# An antibody Fv against a bacterial ester cyclase

A methionine lies midway along a proline-containing loop of this bacterial ester cyclase, at a site that also takes in nearby helices and strands. Antibody Fv variants were modelled against it, and all structures and binding effects came from calculation rather than experiment.

Target sequence: MTSYFKAIRSAFDDRSIRRGIIIAEGQLVACQTWIEGTFVREFTMSPAGPLPPNGRRVIFDLINIFRFDDQGRLVEEWVRTDYRSFLRQLGAEGR

Starting Fv: VH: EVKLEESGAELVRPGASVTLSCAASGYTFTDAAMHWVKQPPVGGLEWIGTLFEEIDFAAYNQNFKGRATLTADKSSSTAYMELRSLTSEDSAVYYCTRGGEGRGFFFGPQAMDYWGQGTSVTVSS VL: DIQMTQSPSSLSASLGGKVTITCQSSQDIRDRLGWYQHKPGKGPRLLIHYASNLEPDIPSRFSGSGSGRDYSFSISNLEPEDTATYYCLQYYRYPLTFGAGTKLELK

The two are predicted to dock like this:
Amino acid sequence: MTSYFKAIRSAFDDRSIRRGIIIAEGQLVACQTWIEGTFVREFTMSPAGPLPPNGRRVIFDLINIFRFDDQGRLVEEWVRTDYRSFLRQLGAEGR
Amino acid sequence: EVKLEESGAELVRPGASVTLSCAASGYTFTDAAMHWVKQPPVGGLEWIGTLFEEIDFAAYNQNFKGRATLTADKSSSTAYMELRSLTSEDSAVYYCTRGGEGRGFFFGPQAMDYWGQGTSVTVSS
Amino acid sequence: DIQMTQSPSSLSASLGGKVTITCQSSQDIRDRLGWYQHKPGKGPRLLIHYASNLEPDIPSRFSGSGSGRDYSFSISNLEPEDTATYYCLQYYRYPLTFGAGTKLELK
């Protein structure tokens, strides 16, 4: 996760993060997250490999699930998004 | 036990097209990309292209000059490669090979971890 | 495009010996490098992914190392079954590119 956030900082200017719905049960937390930014430098954390910047304002629509241990430490994380929209906003080639 | 089963050998004429298939089992087909690789009789391995249909991504080697088309049918877990305008230089063994499991948008391309047995294509006049 | 320069093109070595094969990339590939064994009549076999991580069921006499642009692959305690062609593959950027291969023969 640290390297994902570093990749975002390295590639996007004018970043913002917003949380939406947050649901907790036991040691699990699920949340809606939007990450917004202007794509101005190479982004290295893409399923298509590194992508060149396109100067566009983009919004990433994420679902996060976090699992914590008995001591409150984050021990697991899942991240999901609409990867078709993700790649399109970043200017990656479709088929 | 990931398994990639490729279609049988092809004998074709110059100028024709061929479509090769690769039936996948032992994993969730839509979780990984599929690559296609050429092994000519002389020379080394050459990447042809990649399809990750679930995320609408494809990439192709320019050496195939738009002659290759990759498709997939997720209902049958089968990948396809069409190669058009065949010449004798296209005579080779063609492999499908799985990109390792994608794990969300944090991952780039993955190693080619499982390979089909190869399909021999012979282009003869 | 990333060029992979693999050396040497061929090797001859004795049983029980050790060989080392190198790949140099034209750009930093962030350890996205695989090593493959290819025997006639069979599909290639992944030995090592992420530059140094041995695949399951691959003997520990196979090893990989390196970073950035410079990568090495070694086989120690050579056995007759190691006769094959070995390739590196960078999988950092498309187009994906293989090294030219190293043919290993045992004396």

Numbering is sequential along each chain. Antibody residues are marked VH or VL, and unmarked residues belong to the target. Each variant was compared with the baseline, the best design up to that point.

Initially, CDR-H2 lay against Pro47, Ala48, Tyr83 and Leu87 and formed a salt bridge with Arg84. CDR-H3 reached Tyr4, Val79 and Gly49, while CDR-L3 met Glu42, Ala48 and Pro50.

## CDR-H3 and the light chain along the Met45 loop

The first variant combined VH F105L with VL E55Q, Y92F and Y94N. VH Phe105 had only grazed Met45, Ser46 and Pro47, VL Glu55 had no stable contact, and VL Tyr92 and VL Tyr94 rested on Pro50 and Ala48, respectively. Predicted binding was weaker. The complex could not be placed with confidence, leaving no contacts to explain why.

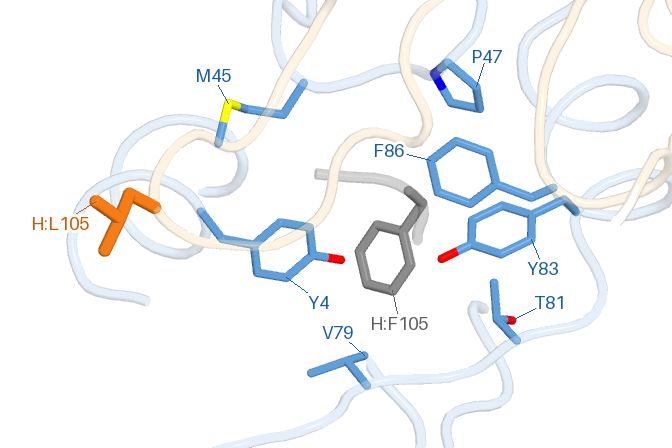
VH F105L overlaid on the baseline pose near Tyr4, Met45 and Val79, with the old side chain gray, the new one orange and target residues blue. Dashes in these pictures mark polar contacts in a single prediction; the discussion ignores those that don't recur across predictions.

VH F105L was next paired with VH G108P, whose glycine had brushed Ser46, Pro47 and Gly49. Predicted affinity rose sharply, and this became the baseline. VH Leu105 packed against Tyr4, Leu62, Val79 and Thr81 and made a backbone hydrogen bond to Tyr83, while VH Pro108 lay on Met45. VH Phe106 exchanged Val79 for Ile8 and Phe43, and VH Phe107 formed a main-chain hydrogen bond with Met45. Leucine probably suited the largely nonpolar patch and proline may have stiffened CDR-H3, although their contributions were not separated.

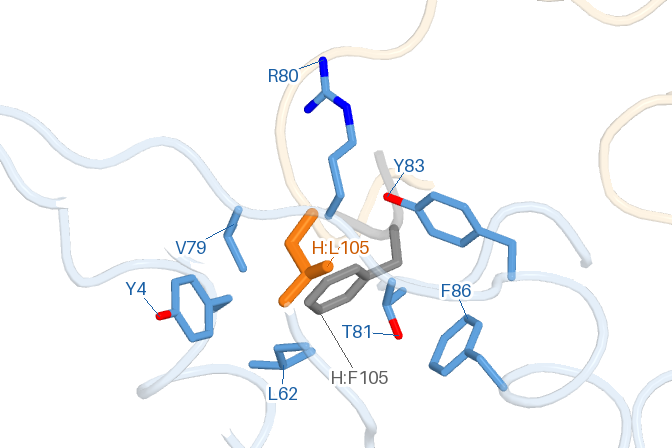
VH F105L among Tyr4, Leu62, Val79, Thr81 and Tyr83.

VH P109I replaced a proline that sat against Pro47 and Gly49. Predicted binding was stronger, and the isoleucine was carried forward. It covered Ala48 and Gly49, and VH Phe107 gained a main-chain hydrogen bond with Ser46. A branched hydrocarbon plausibly fitted well over these small residues, and removing the proline ring may have let the backbones align.

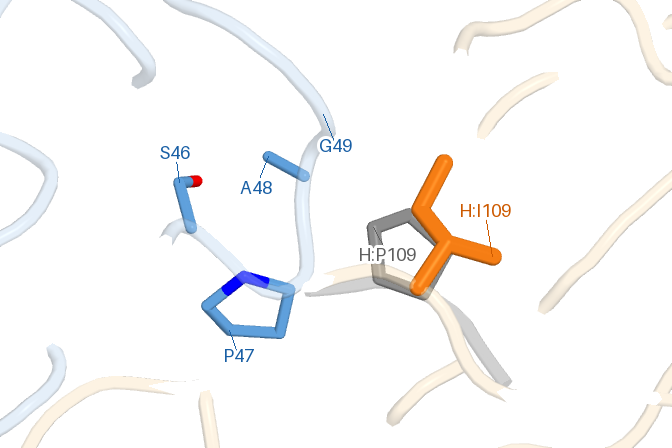
VH P109I beside Pro47, Ala48 and Gly49.

Another variant carried VH L105I and P108A with VL R32Y and Y94R. VH Leu105 had occupied the Leu62 patch, VH Pro108 and VL Tyr94 had packed on Met45 and Ala48, and VL Arg32 had skimmed Met45. Predicted affinity was much lower. VH Ile105 lost Leu62, Arg80 and the hydrogen bond to Tyr83, VH Ala108 and VL Arg94 made only glancing contact, and VH Phe107 lost its bond to Met45. VL Tyr32 did reach Pro50, but the loosening of CDR-H3 probably outweighed that gain.

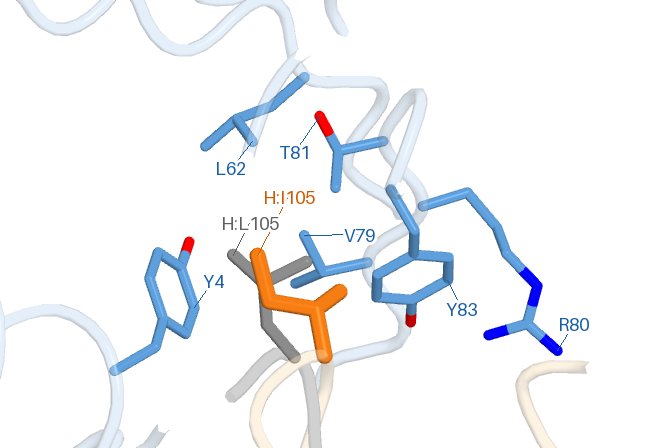
VH L105I with Tyr4, Leu62, Val79 and Tyr83.

## The edges of the site at Ala48 and Tyr83

VL Y94N, tested alone, removed the aromatic ring from Ala48. It was predicted to be neutral and was not retained. The asparagine hydrogen-bonded to the Ala48 backbone, apparently compensating for the lost packing.

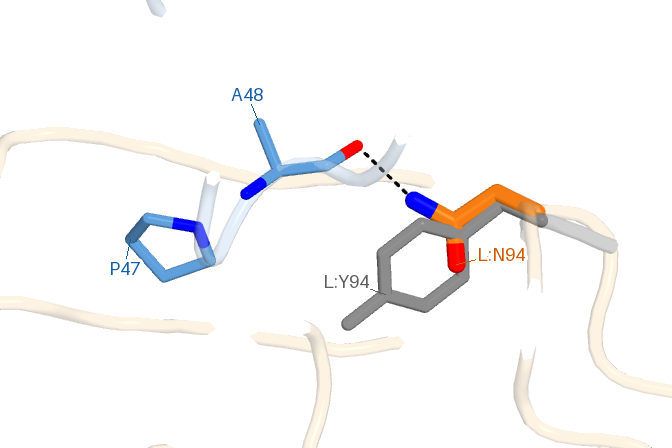
VL Y94N next to Pro47 and Ala48.

VH G102Q added a side chain at a CDR-H3 position without steady target contact. Predicted affinity was essentially unchanged, so the baseline stood. The glutamine packed against Tyr83 and hydrogen-bonded to it, and VH Phe106 reached Ala7, but VH Phe107 lost its bond to Ser46. These changes may have cancelled out.

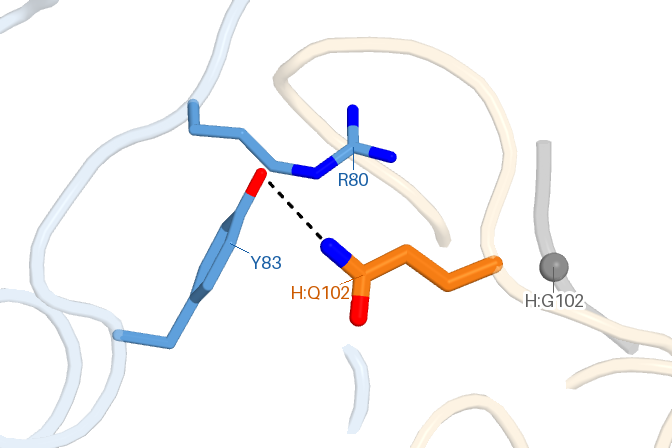
VH G102Q near Arg80 and Tyr83.

## The aromatic residues of CDR-H3 and their neighbors

VH F106G and F107M were introduced together. VH Phe106 had nestled among Tyr4, Ile8, Phe43, Met45 and Phe86, while VH Phe107 packed on Pro47 and Tyr83 and bonded to the main chain of Met45 and Ser46. The pair was predicted to be strongly deleterious. VH Gly106 scarcely reached the target, and VH Met107 kept the packing but not the hydrogen bonds. VH Leu105 also lost Arg80, Thr81 and its bond to Tyr83. Emptying the hydrophobic pocket was a likely cause, though neither replacement was tested alone.

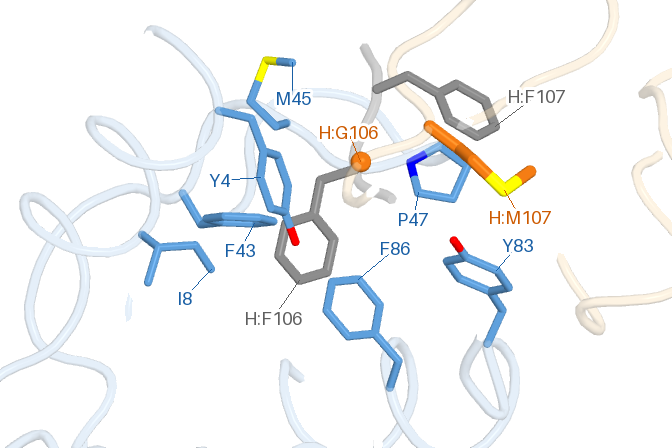
VH F106G and F107M with Tyr4, Ile8, Phe43, Met45, Pro47, Tyr83 and Phe86.

## CDR-H2 and CDR-L3 around the rim

VH F57Y and VL Y94H altered the aromatic residues touching Ala48. Predicted binding stayed about the same, and neither was kept. VH Tyr57 extended to Leu87 and Glu93, and VL His94 added a hydrogen bond to the Ala48 backbone, with both still packing on that alanine. This edge seemed to tolerate polar groups without rewarding them.

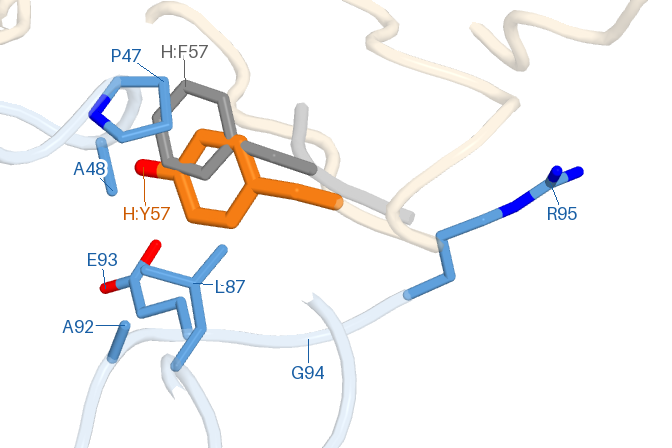
VH F57Y near Ala48, Leu87 and Glu93.

The following variant joined VH E54R, G102Q and M112L to VL Y92L. Of the original residues, only VL Tyr92 had a steady contact in the baseline, with Pro50. Predicted affinity was higher, and all four replacements entered the baseline. VL Leu92 remained on Pro50, VH Gln102 and VH Leu112 had no stable contact, and VH Arg54 approached the like-charged Arg80, normally an unfavorable arrangement.

Elsewhere, VL Arg93 gained a hydrogen bond to the Pro50 backbone, VH Phe57 reached Pro47 and VH Phe106 reached Ala7, while CDR-H2 gave up some packing on Pro47, Arg84 and Leu87. The benefit may have been indirect, and the contacts did not trace it to any one replacement.

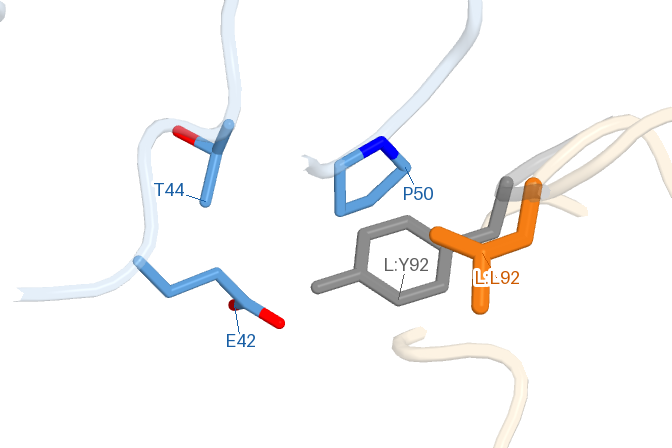
VL Y92L with Glu42, Thr44 and Pro50.

## The Leu62 patch

VH L105V shortened the side chain that touched Tyr4, Leu62, Val79, Arg80 and Thr81. Predicted affinity fell. Valine kept the backbone bond to Tyr83 but no longer reached Tyr4 or Leu62, and the salt bridge from VH Asp56 to Arg84 disappeared. Renewed main-chain bonds from VH Phe107 to Met45 and Ser46 did not compensate. Since isoleucine had also missed Leu62, leucine's branching farther from the backbone probably gave it the necessary reach.

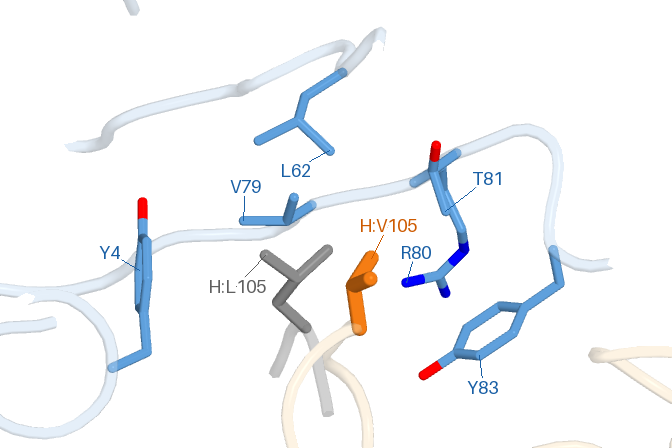
VH L105V facing Tyr4, Leu62, Val79 and Thr81.

## Glu42, Arg84 and the surfaces between them

VH I109R was combined with VL R30K, L92F and R93D. VH Ile109 had rested on Gly49 and VL Leu92 on Pro50. Both VL arginines had formed salt bridges with Glu42, and VL Arg93 also contacted Pro50. Predicted binding was far weaker, and no reliable pose emerged. Placing aspartate near Glu42 could have turned attraction into repulsion, but the other replacements may also have contributed.

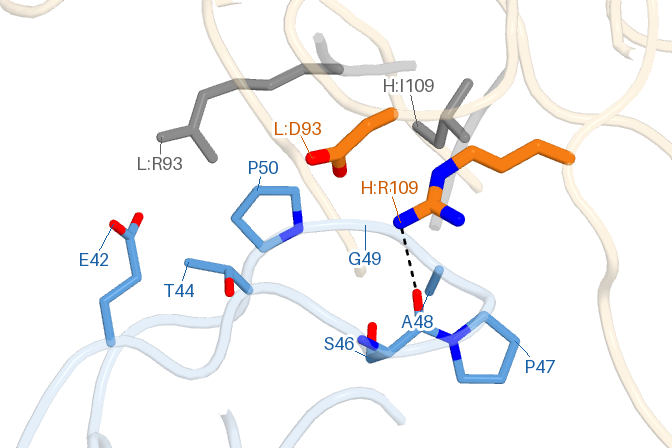
VH I109R and VL R93D along Glu42, Ala48, Gly49 and Pro50.

A further variant contained VH I55P, G104Q and F106Y with VL R30F. VH Ile55 had packed on Pro47 and Tyr83, VH Gly104 lay loosely by Val79, Arg80 and Tyr83, VH Phe106 filled its pocket, and VL Arg30 paired with Glu42. The combination was expected to hurt considerably. Without a dependable model of the complex, a buried hydroxyl, crowding at VH position 104 and the removal of a salt bridge all remained possible explanations.

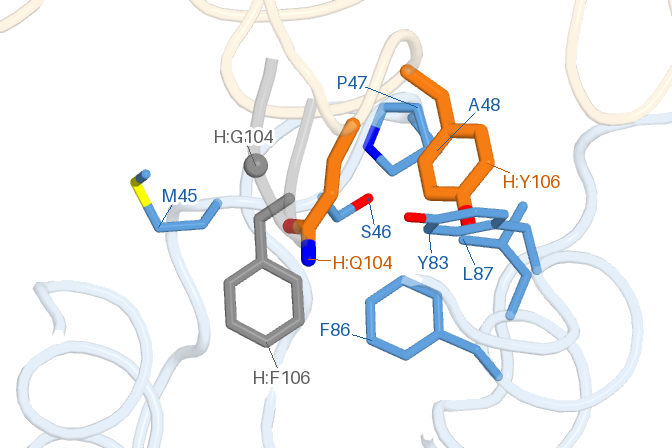
VH F106Y and G104Q overlaid on the baseline pose near Met45, Tyr83 and Phe86.

VH A58D and P108Y replaced an alanine that grazed Arg95 and the proline on Met45. Predicted affinity was lower. VH Asp58 found no steady partner, VH Tyr108 still packed on Met45, and VL Arg93 lost its salt bridge to Glu42. Contact with Met45 was apparently insufficient, perhaps because proline also shaped the backbone.

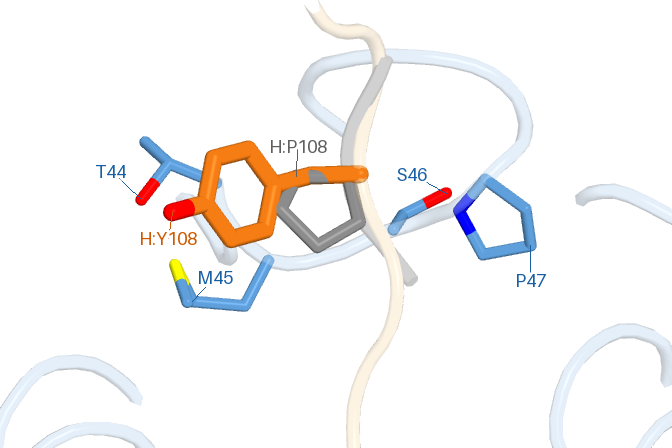
VH P108Y beside Thr44, Met45 and Ser46.

VH I55G, D56P, P108A and I109V changed residues that had met Pro47 and Tyr83, Arg84, Met45 and Gly49, respectively. Predicted affinity fell steeply. The binding position was left uncertain, but trimming nonpolar side chains while removing a charge probably weakened CDR-H2 and CDR-H3 together.

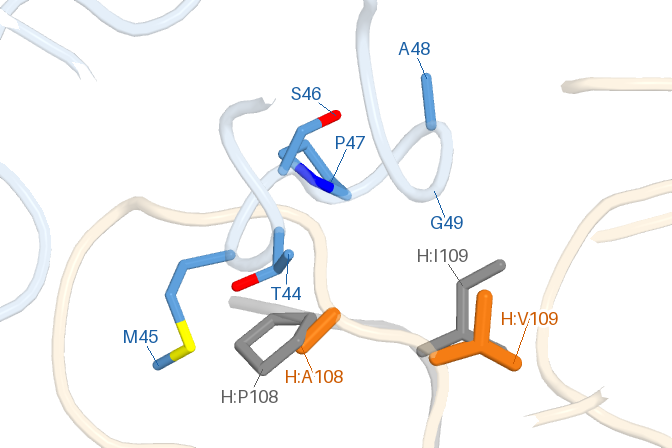
VH P108A and I109V overlaid on the baseline pose along Met45 to Gly49.

VH F107W and I109N enlarged the ring on Tyr83 and made the residue on Gly49 polar. They were predicted to be markedly deleterious. VH Trp107 packed on Pro47 and Tyr83 and bonded to the Ser46 main chain, and VL Tyr94 gained a bond to the Pro47 backbone, but VH Asn109 only skirted the loop. Lost nonpolar cover may have mattered, although the contacts did not fully account for so large an effect.

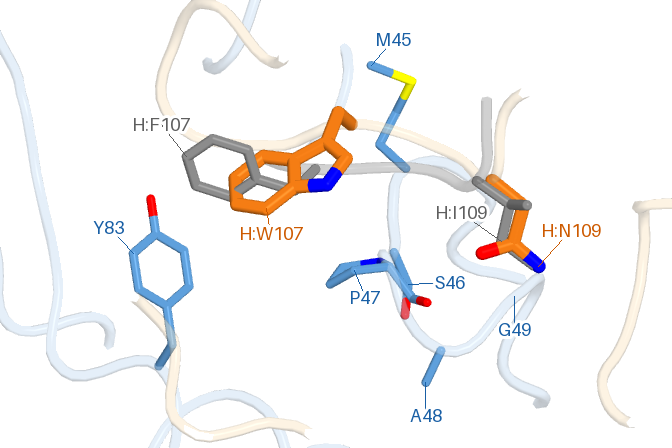
VH F107W and I109N with Ser46, Pro47, Gly49 and Tyr83.

## The resulting interface

The best design carried VH E54R, G102Q, F105L, G108P, P109I and M112L with VL Y92L. It had a confidently modelled interface and much stronger predicted binding than the starting Fv.

Final Fv: VH: EVKLEESGAELVRPGASVTLSCAASGYTFTDAAMHWVKQPPVGGLEWIGTLFERIDFAAYNQNFKGRATLTADKSSSTAYMELRSLTSEDSAVYYCTRGGEQRGLFFPIQALDYWGQGTSVTVSS VL: DIQMTQSPSSLSASLGGKVTITCQSSQDIRDRLGWYQHKPGKGPRLLIHYASNLEPDIPSRFSGSGSGRDYSFSISNLEPEDTATYYCLQYLRYPLTFGAGTKLELK

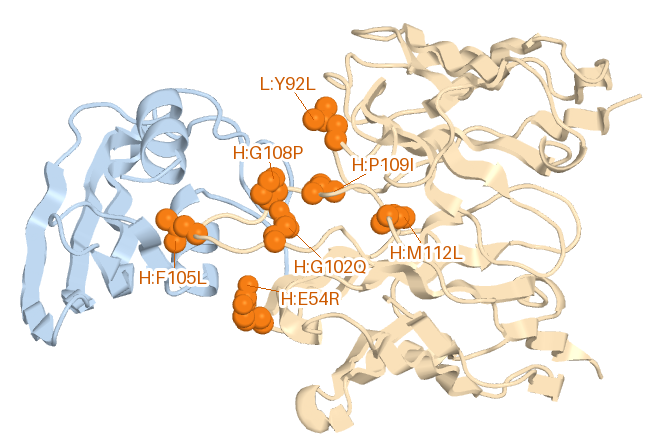
The whole final complex, with the target pale blue, the Fv pale orange and side chains that differ from the start as orange spheres.

The predictions favored a hydrophobic CDR-H3 at the center of this site. VH Leu105 reached Tyr4 and Leu62, VH Phe106 filled the pocket lined by Ile8, Phe43 and Phe86, and VH Phe107 lay against Tyr83. Along the target loop, they favored VH Pro108 on Met45 and VH Ile109 over Gly49. Only the preferences for leucine over valine at VH 105 and isoleucine over proline at VH 109 were isolated by single replacements.

Around this core, the favored design kept VH Asp56 opposite Arg84, VL Arg30 and VL Arg93 opposite Glu42, and nonpolar side chains at VH 55 and VL 92. VH 57, VH 102 and VL 94 tolerated some variation. The predictions argued against β-branched residues at VH 105 and, less directly, against emptying the VH 106 pocket, replacing VH Pro108, making VH 109 polar or placing negative charge near Glu42.